# Fitting an antibody to the helices of a KfrA domain

How can one binder satisfy a surface that is both greasy and charged? The target, a KfrA N-terminal DNA-binding domain-containing protein from Sphingomonas, presents helices on which alanine, leucine and tyrosine lie among arginines, lysine and glutamates. An antibody Fv must cover the nonpolar parts without stranding the charges.

Target sequence: MTDGTTSPQVSPQPTTSPPPSNHRPSTIERAYQLARSGSCGSVDDVRRSLVAEGHDSVLAHLSGPTIRRALAALCKSAVETR

Starting Fv: VH: QVQLVQSGAEVKKPGSSVKVSCKASGGSLRFQFVSWVRQAPGQGLEWMGWIFLFLSTANYAQKFQGRVIITADESSNTAYMELNSLKSEDTAVYYCAKPGVDDYSSDSDLDLLILAIWGQGTMVTVSS VL: DIVLTQTPLSLPVSLGDQASISCRSSQSLLDSDGDNYLHWYLQKPGQSPKLLIYKASNRFSGVPDRFSGSGSGTDFTLKISRVEAEDLGVYFCSQDLEPLHTTFGAGTKLELK

This is the structural model for those sequences.
């Protein structure tokens, strides 16, 4: 195998980092951003904001109990750290 | 599958600081909560805080507020716990632990802070 | 903060005995989603804690069926139908109903008579 081509990065590349803050995050990434922002007091607030921002399939993305509790914890953490 | 490997044991003097690392292999910590839990010799488990690696959002138990700093480096898949102003009563084994879910975007039935995966522990001894 | 009170603190047994450990919470751990956010861990000597039971009654992967959890609200029980040598150690309950304020019980040491 030739090595140096294209080589060598085998693990996840940090160079695929999203661009600066103007990047359009996925629905899930945006959900977490909204939860942390302090502008959402609940998972339902996060859902409503995602819908208002034009995200598709929001209910499906947020239907699992694990993601809902993660978002709730982040919303609560954002309030307590203000 | 996912394994958490912690940095080695440390001996510290009172008033100093310690920083323990917790590196995951076999899965990404990006959308994970990583908790830190300590156990003094012969004592029970004491939760110190968690970090959600995405956006580096941390939350601390009130007892440790102001002395503990929990951070992460998403690119190295590593969480850190730093405890400052060490006292002899901080002598303990320090654990990192995480839920059994992969990325919280799945339909997993396992819950948010169910600590399914534990690091091996890091003994921190504060000599007085 | 939610306080978890375990009883007994020490439980001497003979191998083959049934064992029963109680965890009582100062507040209901039943969430609006219908689940109780109470979990059980075993710590064997010299080892990290291991998850046994999550959400009151669900056995974690690889946990033998001689372990069972029950209860709802404020009162929870872990039972071992036939104690084996590998079951000895300290059992902790924990709650994460309030995920910003996770707490543990003080532990119950299961030990040979």
């Amino acid at each position: 195998m030739t090595d140096g081509t294209t080589s060598p990065q085998v693990s996840p590349q940090p160079t695929t980092s999203p661009p600066p803050s103007n990047h359009r995050p996925s629905t899930i990434e945006r959900a977490y951003q909204l939860a942390r922002s302090g502008s959402c007091g609940s998972v339902d607030d996060v859902r409503r904001s995602l819908v208002a921002e034009g995200h598709d399939s929001v209910l499906a993305h947020l239907s699992g109990p694990t993601i809902r509790r993660a978002l709730a914890a982040l919303c609560k953490s954002a309030v307590e750290t203000r | 599958q996912v394994q958490l490997v912690q940095s080695g044991a440390e001996v510290k003097k009172p008033g100093s600081s310690v920083k323990v690392s917790c590196k995951a292999s076999g899965g990404s910590l990006r959308f994970q909560f990583v908790s830190w839990v300590r156990q003094a010799p012969g004592q029970g488990l004491e939760w110190m805080g968690w970090i959600f690696l995405f956006l580096s959002t941390a939350n601390y138990a009130q007892k440790f507020q102001g002395r503990v700093i929990i951070t992460a480096d998403e690119s190295s898949n590593t969480a850190y716990m730093e405890l400052n102003s060490l006292k002899s009563e901080d002598t303990a084994v320090y654990y990192c632990a995480k839920p059994g879910v992969d990325d919280y975007s799945s339909d997993s039935d396992l819950d948010l802070l169910i600590l399914a995966i534990w690091g091996q522990g890091t003994m921190v001894t504060v000599s007085s | 903060d939610i306080v978890l009170t375990q009883t007994p603190l020490s439980l001497p047994v003979s191998l083959g005995d049934q064992a029963s450990i109680s965890c009582r919470s100062s507040q209901s751990l039943l969430d609006s989603d219908g689940d109780n956010y109470l979990h059980w861990y075993l710590q064997k000597p010299g080892q990290s804690p291991k998850l046994l039971i999550y959400k009151a009654s669900n056995r974690f992967s690889g946990v033998p069926d001689r372990f069972s959890g029950s209860g709802s609200g404020t009162d929870f029980t872990l039972k071992i139908s036939r104690v084996e040598a590998e079951d000895l150690g300290v059992y902790f309950c924990s709650q994460d109903l309030e995920p910003l304020h996770t707490t543990f019980g003080a532990g119950t040491k299961l030990e040979l008579k």

All structures and outcomes here are computed, with no affinity measurements behind them. Numbering runs sequentially along each chain. Binder residues are marked heavy or light, and all others belong to the target. Each round makes substitutions in the reference, the best design so far.

## CDR-L3 and the aromatic patch

### Round 1

Problem: What does light D96N + L100I do to the starting design?

Solution: It scores above the start and becomes the reference. Light Asn96 gives up a salt bridge to Arg69 but keeps the backbone hydrogen bond. Light Ile100 adds Ala73 to its contacts with Lys76 and Ser77, while heavy Trp50 settles against Ala73 and Leu74. Better packing may outweigh the lost charge pair.

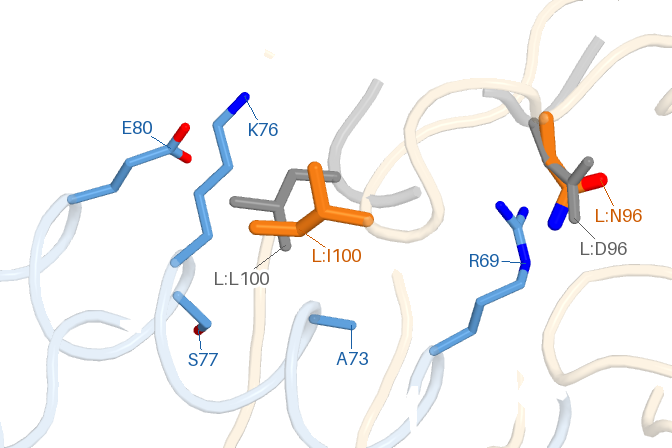
Light D96N + L100I near target Arg69, Ala73, Lys76 and Ser77, with old side chains gray, new ones orange and target residues blue. Each close-up shows one of several predicted models, with close polar atoms joined by dashes; a bond that most other predictions lack is treated as absent in the text.

### Round 2

Problem: How does heavy F52L + L110D with light H101R fare?

Solution: It comes out behind in the prediction. Heavy Leu52 still meets Tyr32 and Leu74, but heavy Asp110 loses the backbone hydrogen bond to Thr66, and light Arg101 finds no lasting partner. The blame cannot be apportioned.

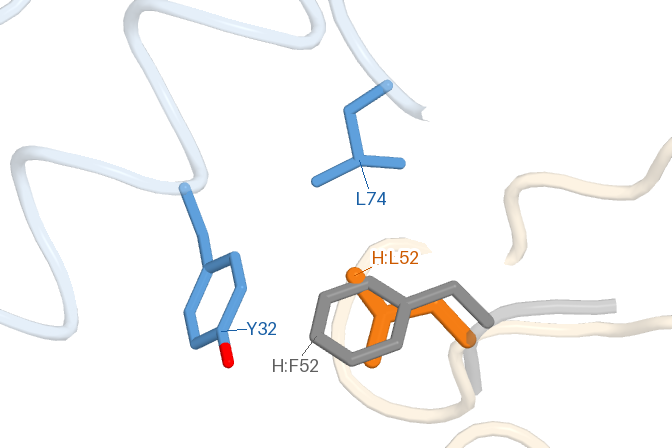
Heavy F52L beside target Tyr32 and Leu74.

### Round 3

Problem: What happens when a ring grows, in heavy F31W?

Solution: This is predicted to be severely damaging. Heavy Trp31 still lies against Glu29 and Tyr32, yet heavy Phe54 leaves Gln33 and heavy Thr57 loses its hydrogen bond to Arg36. The larger ring probably disturbs its neighbours' fit.

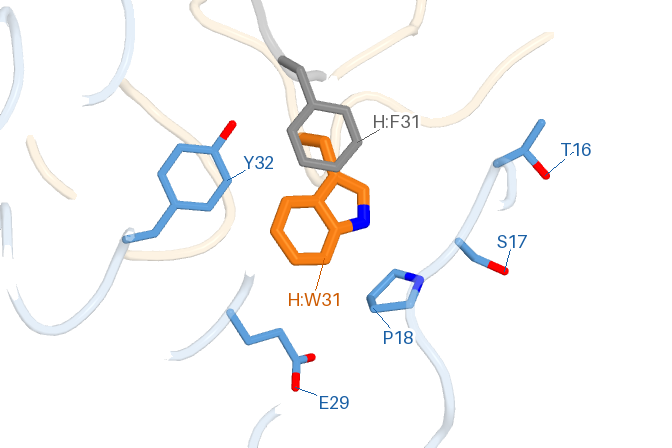
Heavy F31W near target Glu29 and Tyr32.

## CDR-H3 and its neighbours

### Round 4

Problem: What follows from replacing tyrosines in heavy Y104D with light Y37T?

Solution: The variant scores below the reference. Heavy Tyr104 covers Thr66, Ile67 and Ala70, and light Tyr37 leans on Arg69. Neither shorter replacement keeps steady contact, so lost packing is a plausible cause.

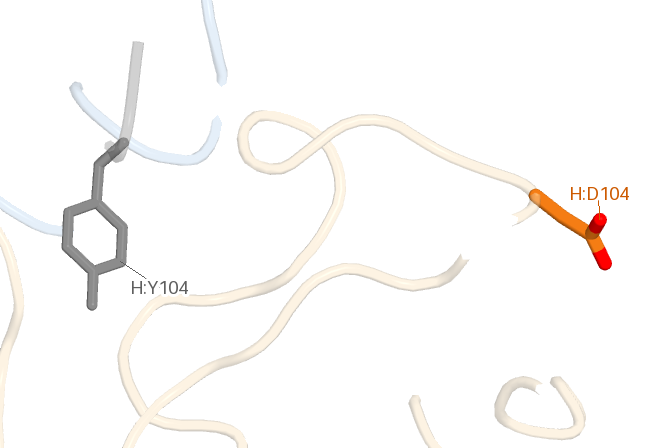
Heavy Y104D, with the old binder overlaid on the new pose and no target residue close enough to draw.

### Round 5

Problem: Where does heavy L110S + D111Y leave the design?

Solution: It falls behind in the prediction. Both positions disengage, removing the backbone hydrogen bond to Thr66 and a salt bridge to Arg69. Heavy Leu113 now touches Arg69 but cannot balance its charge.

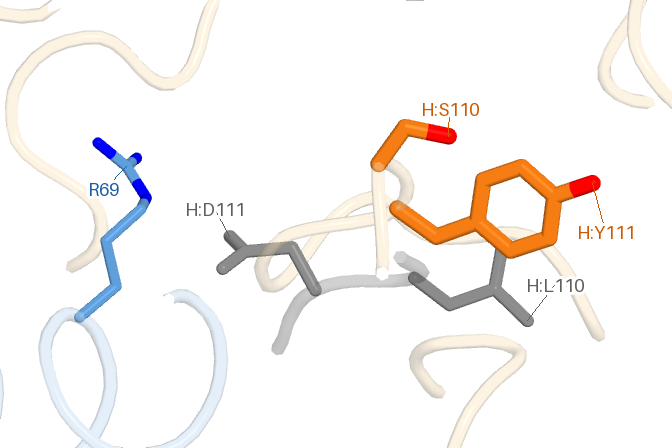
Heavy L110S + D111Y near target Arg69.

## The face around Tyr32 and Leu74

### Round 6

Problem: What is the effect of heavy F52T with light H101Q?

Solution: The prediction puts it below the reference. Heavy Phe52 spans Tyr32 and Leu74, whereas threonine holds neither, and the binder shifts. Light Gln101 loses only a faint touch on Glu80, making the missing ring the likelier cause.

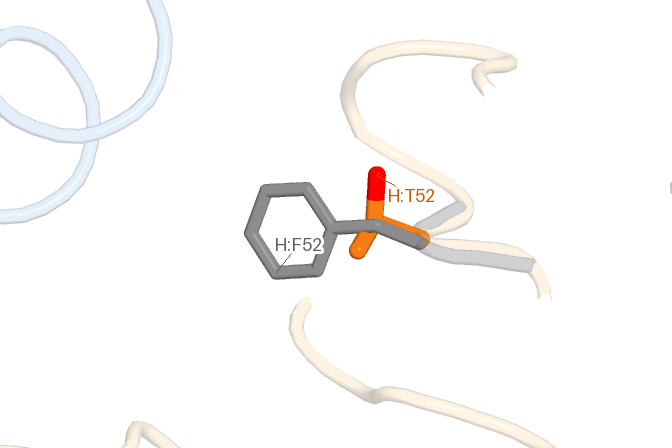
Heavy F52T, with the old binder overlaid on the new pose and no target residue within drawing range.

### Round 7

Problem: How does heavy F33H with light E98F + I100F compare?

Solution: It scores far below, and no reliable complex is predicted. In the reference, heavy Phe33 covers Ala70 and Leu74, light Glu98 pairs with Lys76, and light Ile100 rests on Ala73. Added polarity, lost charge or extra bulk could each be responsible.

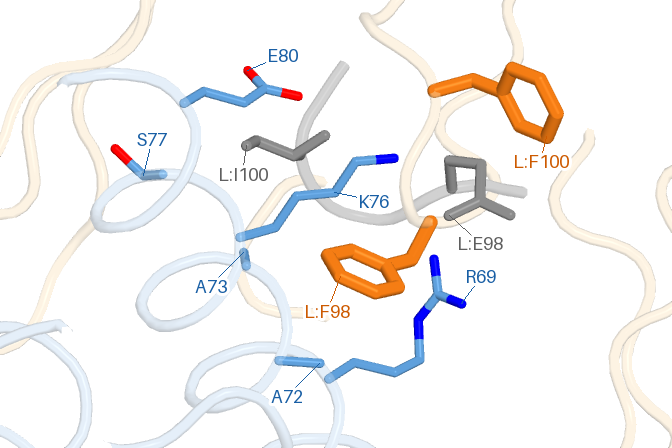
Light E98F + I100F overlaid on the earlier pose, near target Ala73, Lys76 and Ser77.

### Round 8

Problem: What comes of heavy F54L + D111N?

Solution: The pair is predicted to be very damaging, leaving the binder's placement uncertain. It removes a ring from Tyr32 and Gln33 and a negative charge from Arg69, possibly loosening both regions at once.

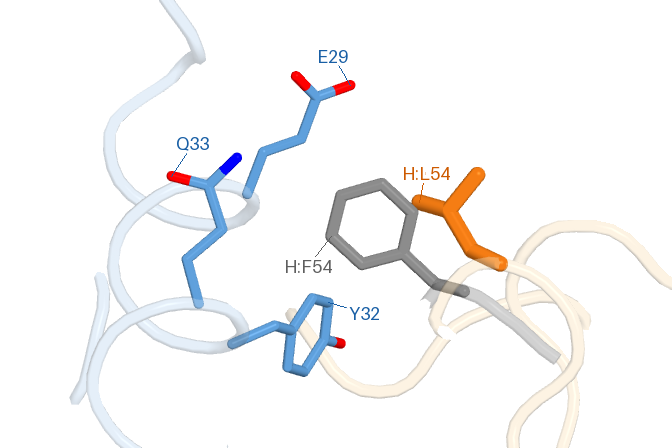
Heavy F54L overlaid on the earlier pose, beside target Glu29, Tyr32 and Gln33.

### Round 9

Problem: What about heavy F33D + T57S with light I100K?

Solution: It comes out far behind, without a trustworthy modelled pose. Charges replace the side chains covering Ala70, Ala73 and Leu74, and burying them would probably be costly. Heavy Ser57 also lacks the methyl group of a threonine that touches Arg36 and Leu74.

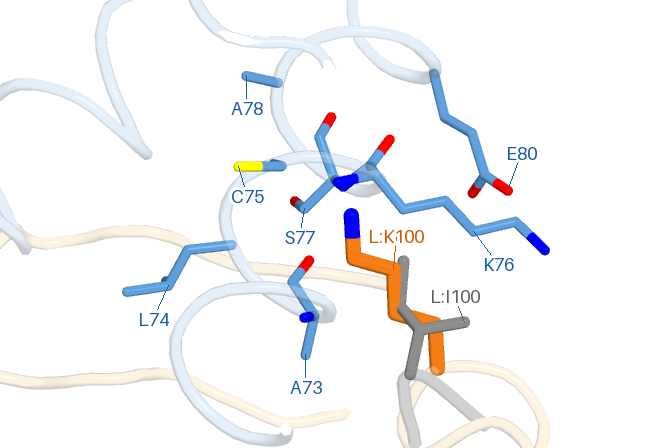
Light I100K overlaid on the earlier pose, near target Ala73, Lys76 and Ser77.

## The loops around Thr66 and Arg69

### Round 10

Problem: What does light L97S do alone?

Solution: It is predicted to be advantageous and joins the reference. Light Ser97 keeps the backbone hydrogen bond to Arg69, while heavy Tyr104 leaves Ile67 and heavy Trp50 leaves Ala73. These contacts do not explain the gain.

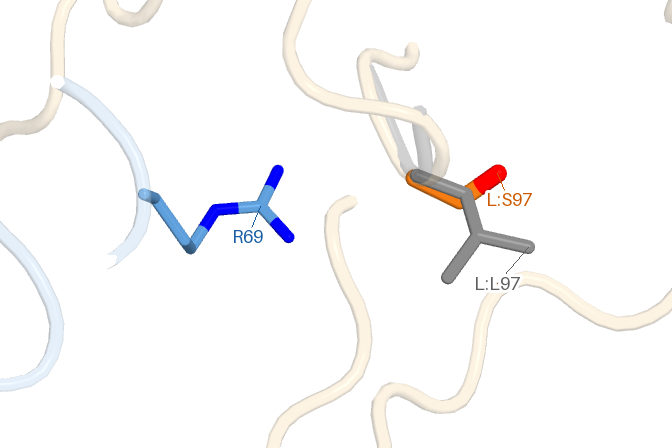
Light L97S near target Arg69, with the old binder overlaid on the new pose.

### Round 11

Problem: How does heavy D109E + D111L with light Y37R turn out?

Solution: It scores far below the reference, with no dependable pose. Heavy Asp109 only grazes Thr66, so the other changes seem more telling: Arg69 loses an acidic partner, and a potentially repulsive arginine replaces the ring beside it.

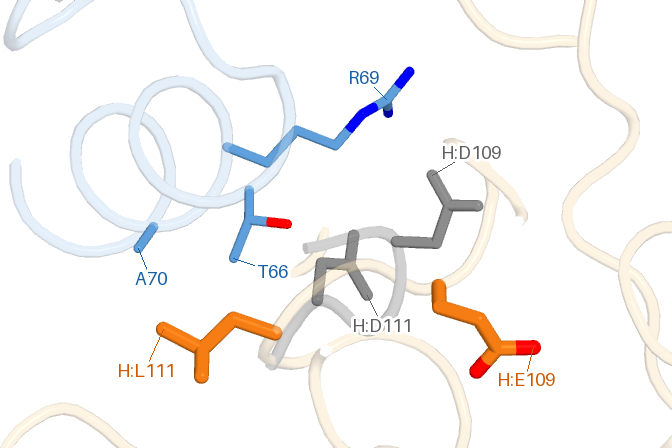
Heavy D109E + D111L near target Thr66, Arg69 and Ala70.

### Round 12

Problem: What results from heavy D103L + S108I with light N96Q?

Solution: The set is predicted to be tolerated, scoring about level, so the reference stays. Heavy position 103 remains disengaged, while heavy Ile108 and light Gln96 lose backbone hydrogen bonds to Thr66 and Arg69, respectively. The binder shifts and apparently compensates: heavy Asp109 bonds to Thr66, and light Asp33 and light Tyr37 to Arg69.

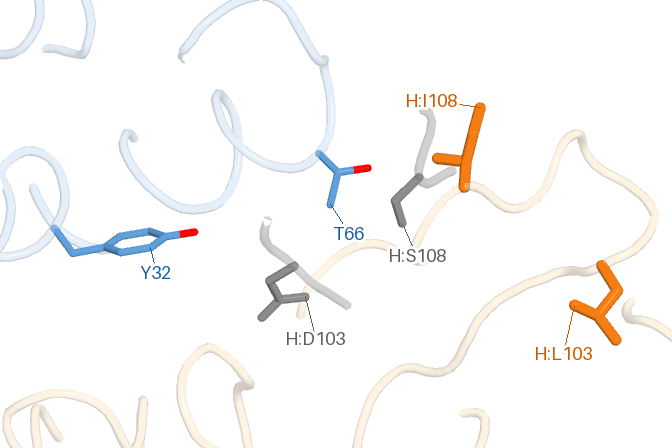
Heavy D103L + S108I with target Tyr32 and Thr66.

### Round 13

Problem: Where does heavy Y104D with light D31N + H101R land?

Solution: It comes out ahead in the prediction and becomes the reference. Light Arg101 forms a salt bridge with Glu80, unlike in round 2, and light Asn31 trades a salt bridge to Arg69 for a hydrogen bond. Heavy Asp104 makes no steady contact, but the tyrosine it replaces now touches only Ile28, so there may be less to lose than in round 4. No substitution can be credited individually.

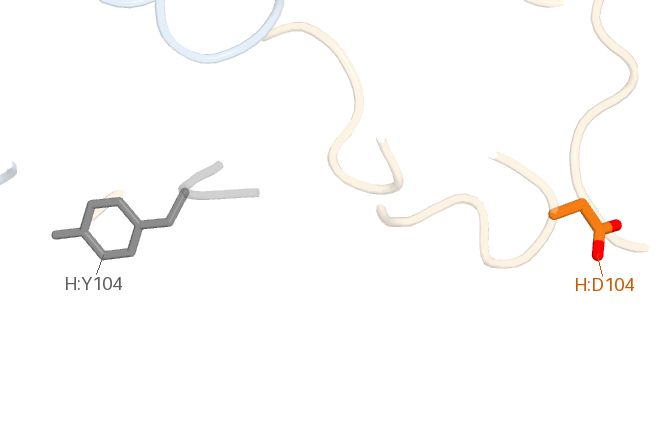
Heavy Y104D, with the old binder overlaid on the new pose and no target residue near enough to show.

### Round 14

Problem: What does swapping isomers in heavy L110I achieve?

Solution: It scores below the reference. Both side chains merely brush Thr66, though light Ile100 slips off Ala73. Branching nearer the backbone might alter the loop, but the contacts leave the cause unclear.

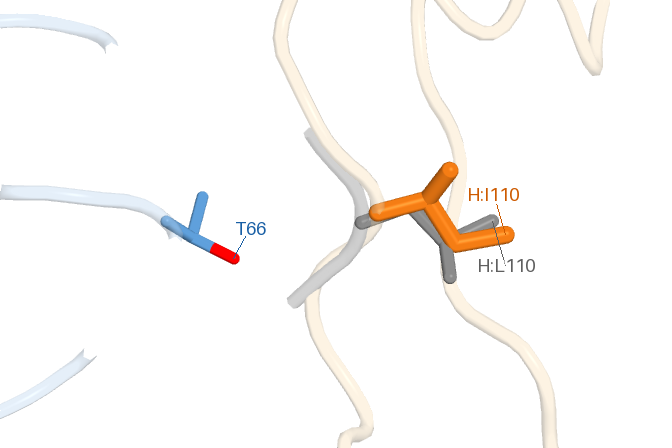
Heavy L110I beside target Thr66.

## Across both chains

### Round 15

Problem: How does heavy F54L + D107S with light I100L perform?

Solution: It finishes far behind in the prediction, and its pose is unresolved. Heavy Asp107 hardly meets Pro65 and Thr66, and light Leu100 is the starting residue. Suspicion therefore falls on losing heavy Phe54 from Glu29 and Tyr32, echoing round 8.

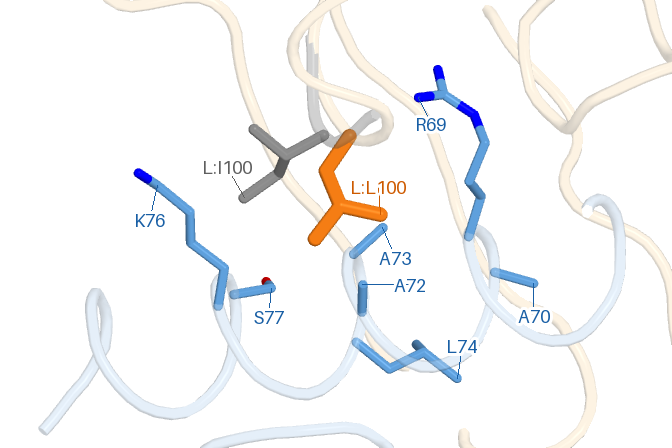
Light I100L overlaid on the earlier pose, near target Ala73, Lys76 and Ser77.

### Round 16

Problem: What is the outcome of heavy F52L + T57E with light Y37W?

Solution: It is predicted to be strongly damaging, yielding no credible arrangement. Heavy Glu57 could in principle pair with Arg36, but the set also shrinks the side chain between Tyr32 and Leu74 and enlarges the ring beside Arg69. Any of these could spoil the fit.

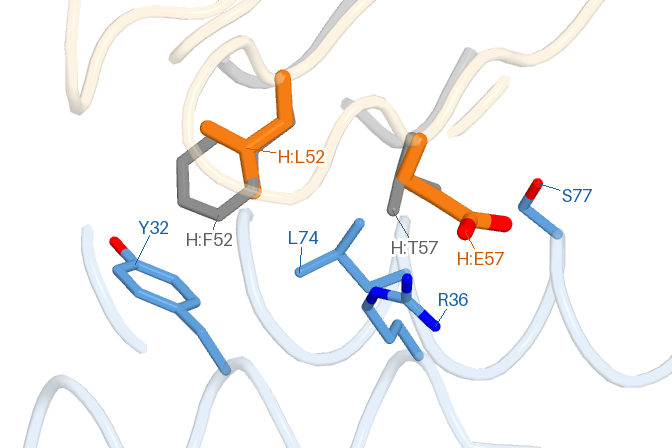
Heavy F52L + T57E near target Tyr32, Arg36 and Leu74.

### Round 17

Problem: What happens with heavy L110F + D111T and light E98Q?

Solution: The variant scores far below the reference, and the binder moves. Heavy Phe110 reaches Ala72 and heavy Thr111 still touches Arg69, but the salt bridges to Arg69 and Lys76 are gone. The new packing apparently cannot replace them.

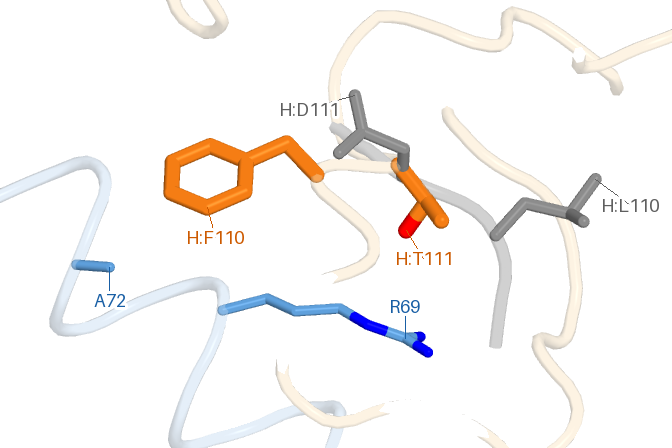
Heavy L110F + D111T near target Arg69 and Ala72, with the old binder overlaid on the new pose.

## What this target wants

The best design is the round 13 reference, carrying heavy Y104D and light D31N + D96N + L97S + L100I + H101R. It scores far above the start, with a confidently predicted interface.

Final Fv: VH: QVQLVQSGAEVKKPGSSVKVSCKASGGSLRFQFVSWVRQAPGQGLEWMGWIFLFLSTANYAQKFQGRVIITADESSNTAYMELNSLKSEDTAVYYCAKPGVDDDSSDSDLDLLILAIWGQGTMVTVSS VL: DIVLTQTPLSLPVSLGDQASISCRSSQSLLNSDGDNYLHWYLQKPGQSPKLLIYKASNRFSGVPDRFSGSGSGTDFTLKISRVEAEDLGVYFCSQNSEPIRTTFGAGTKLELK

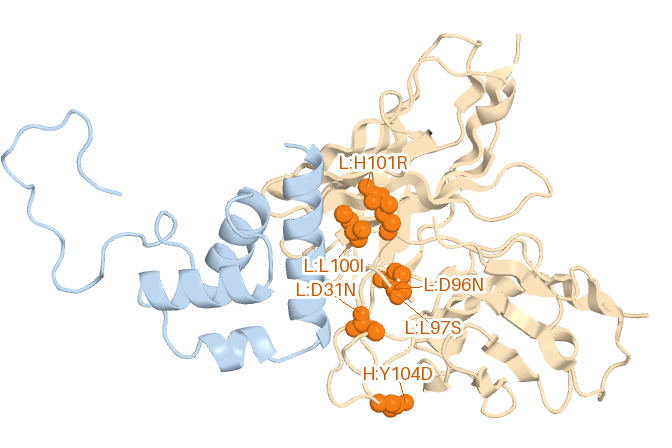
The final complex, with the target pale blue, the binder pale orange and side chains differing from the start as orange spheres.

The predictions favor phenylalanines at heavy 31, 33, 52 and 54, covering Glu29, Tyr32, Ala70 and Leu74, and isoleucine at light 100 against Ala73, Lys76 and Ser77. They favor complementary charges around this patch: heavy Arg30 for Glu29, heavy Asp111 for Arg69, light Glu98 for Lys76 and light Arg101 for Glu80. Arg69 does not seem to need every nearby acid, since asparagines at light 31 and 96 serve alongside light Tyr37 and the backbone bond from light Ser97.

The clearest things to avoid are tryptophan at heavy 31 and isoleucine at heavy 110, each tested alone. Combined substitutions also argue, less directly, against shrinking the phenylalanines, putting charges on the nonpolar patch, or replacing heavy Asp111, light Glu98 or light Tyr37.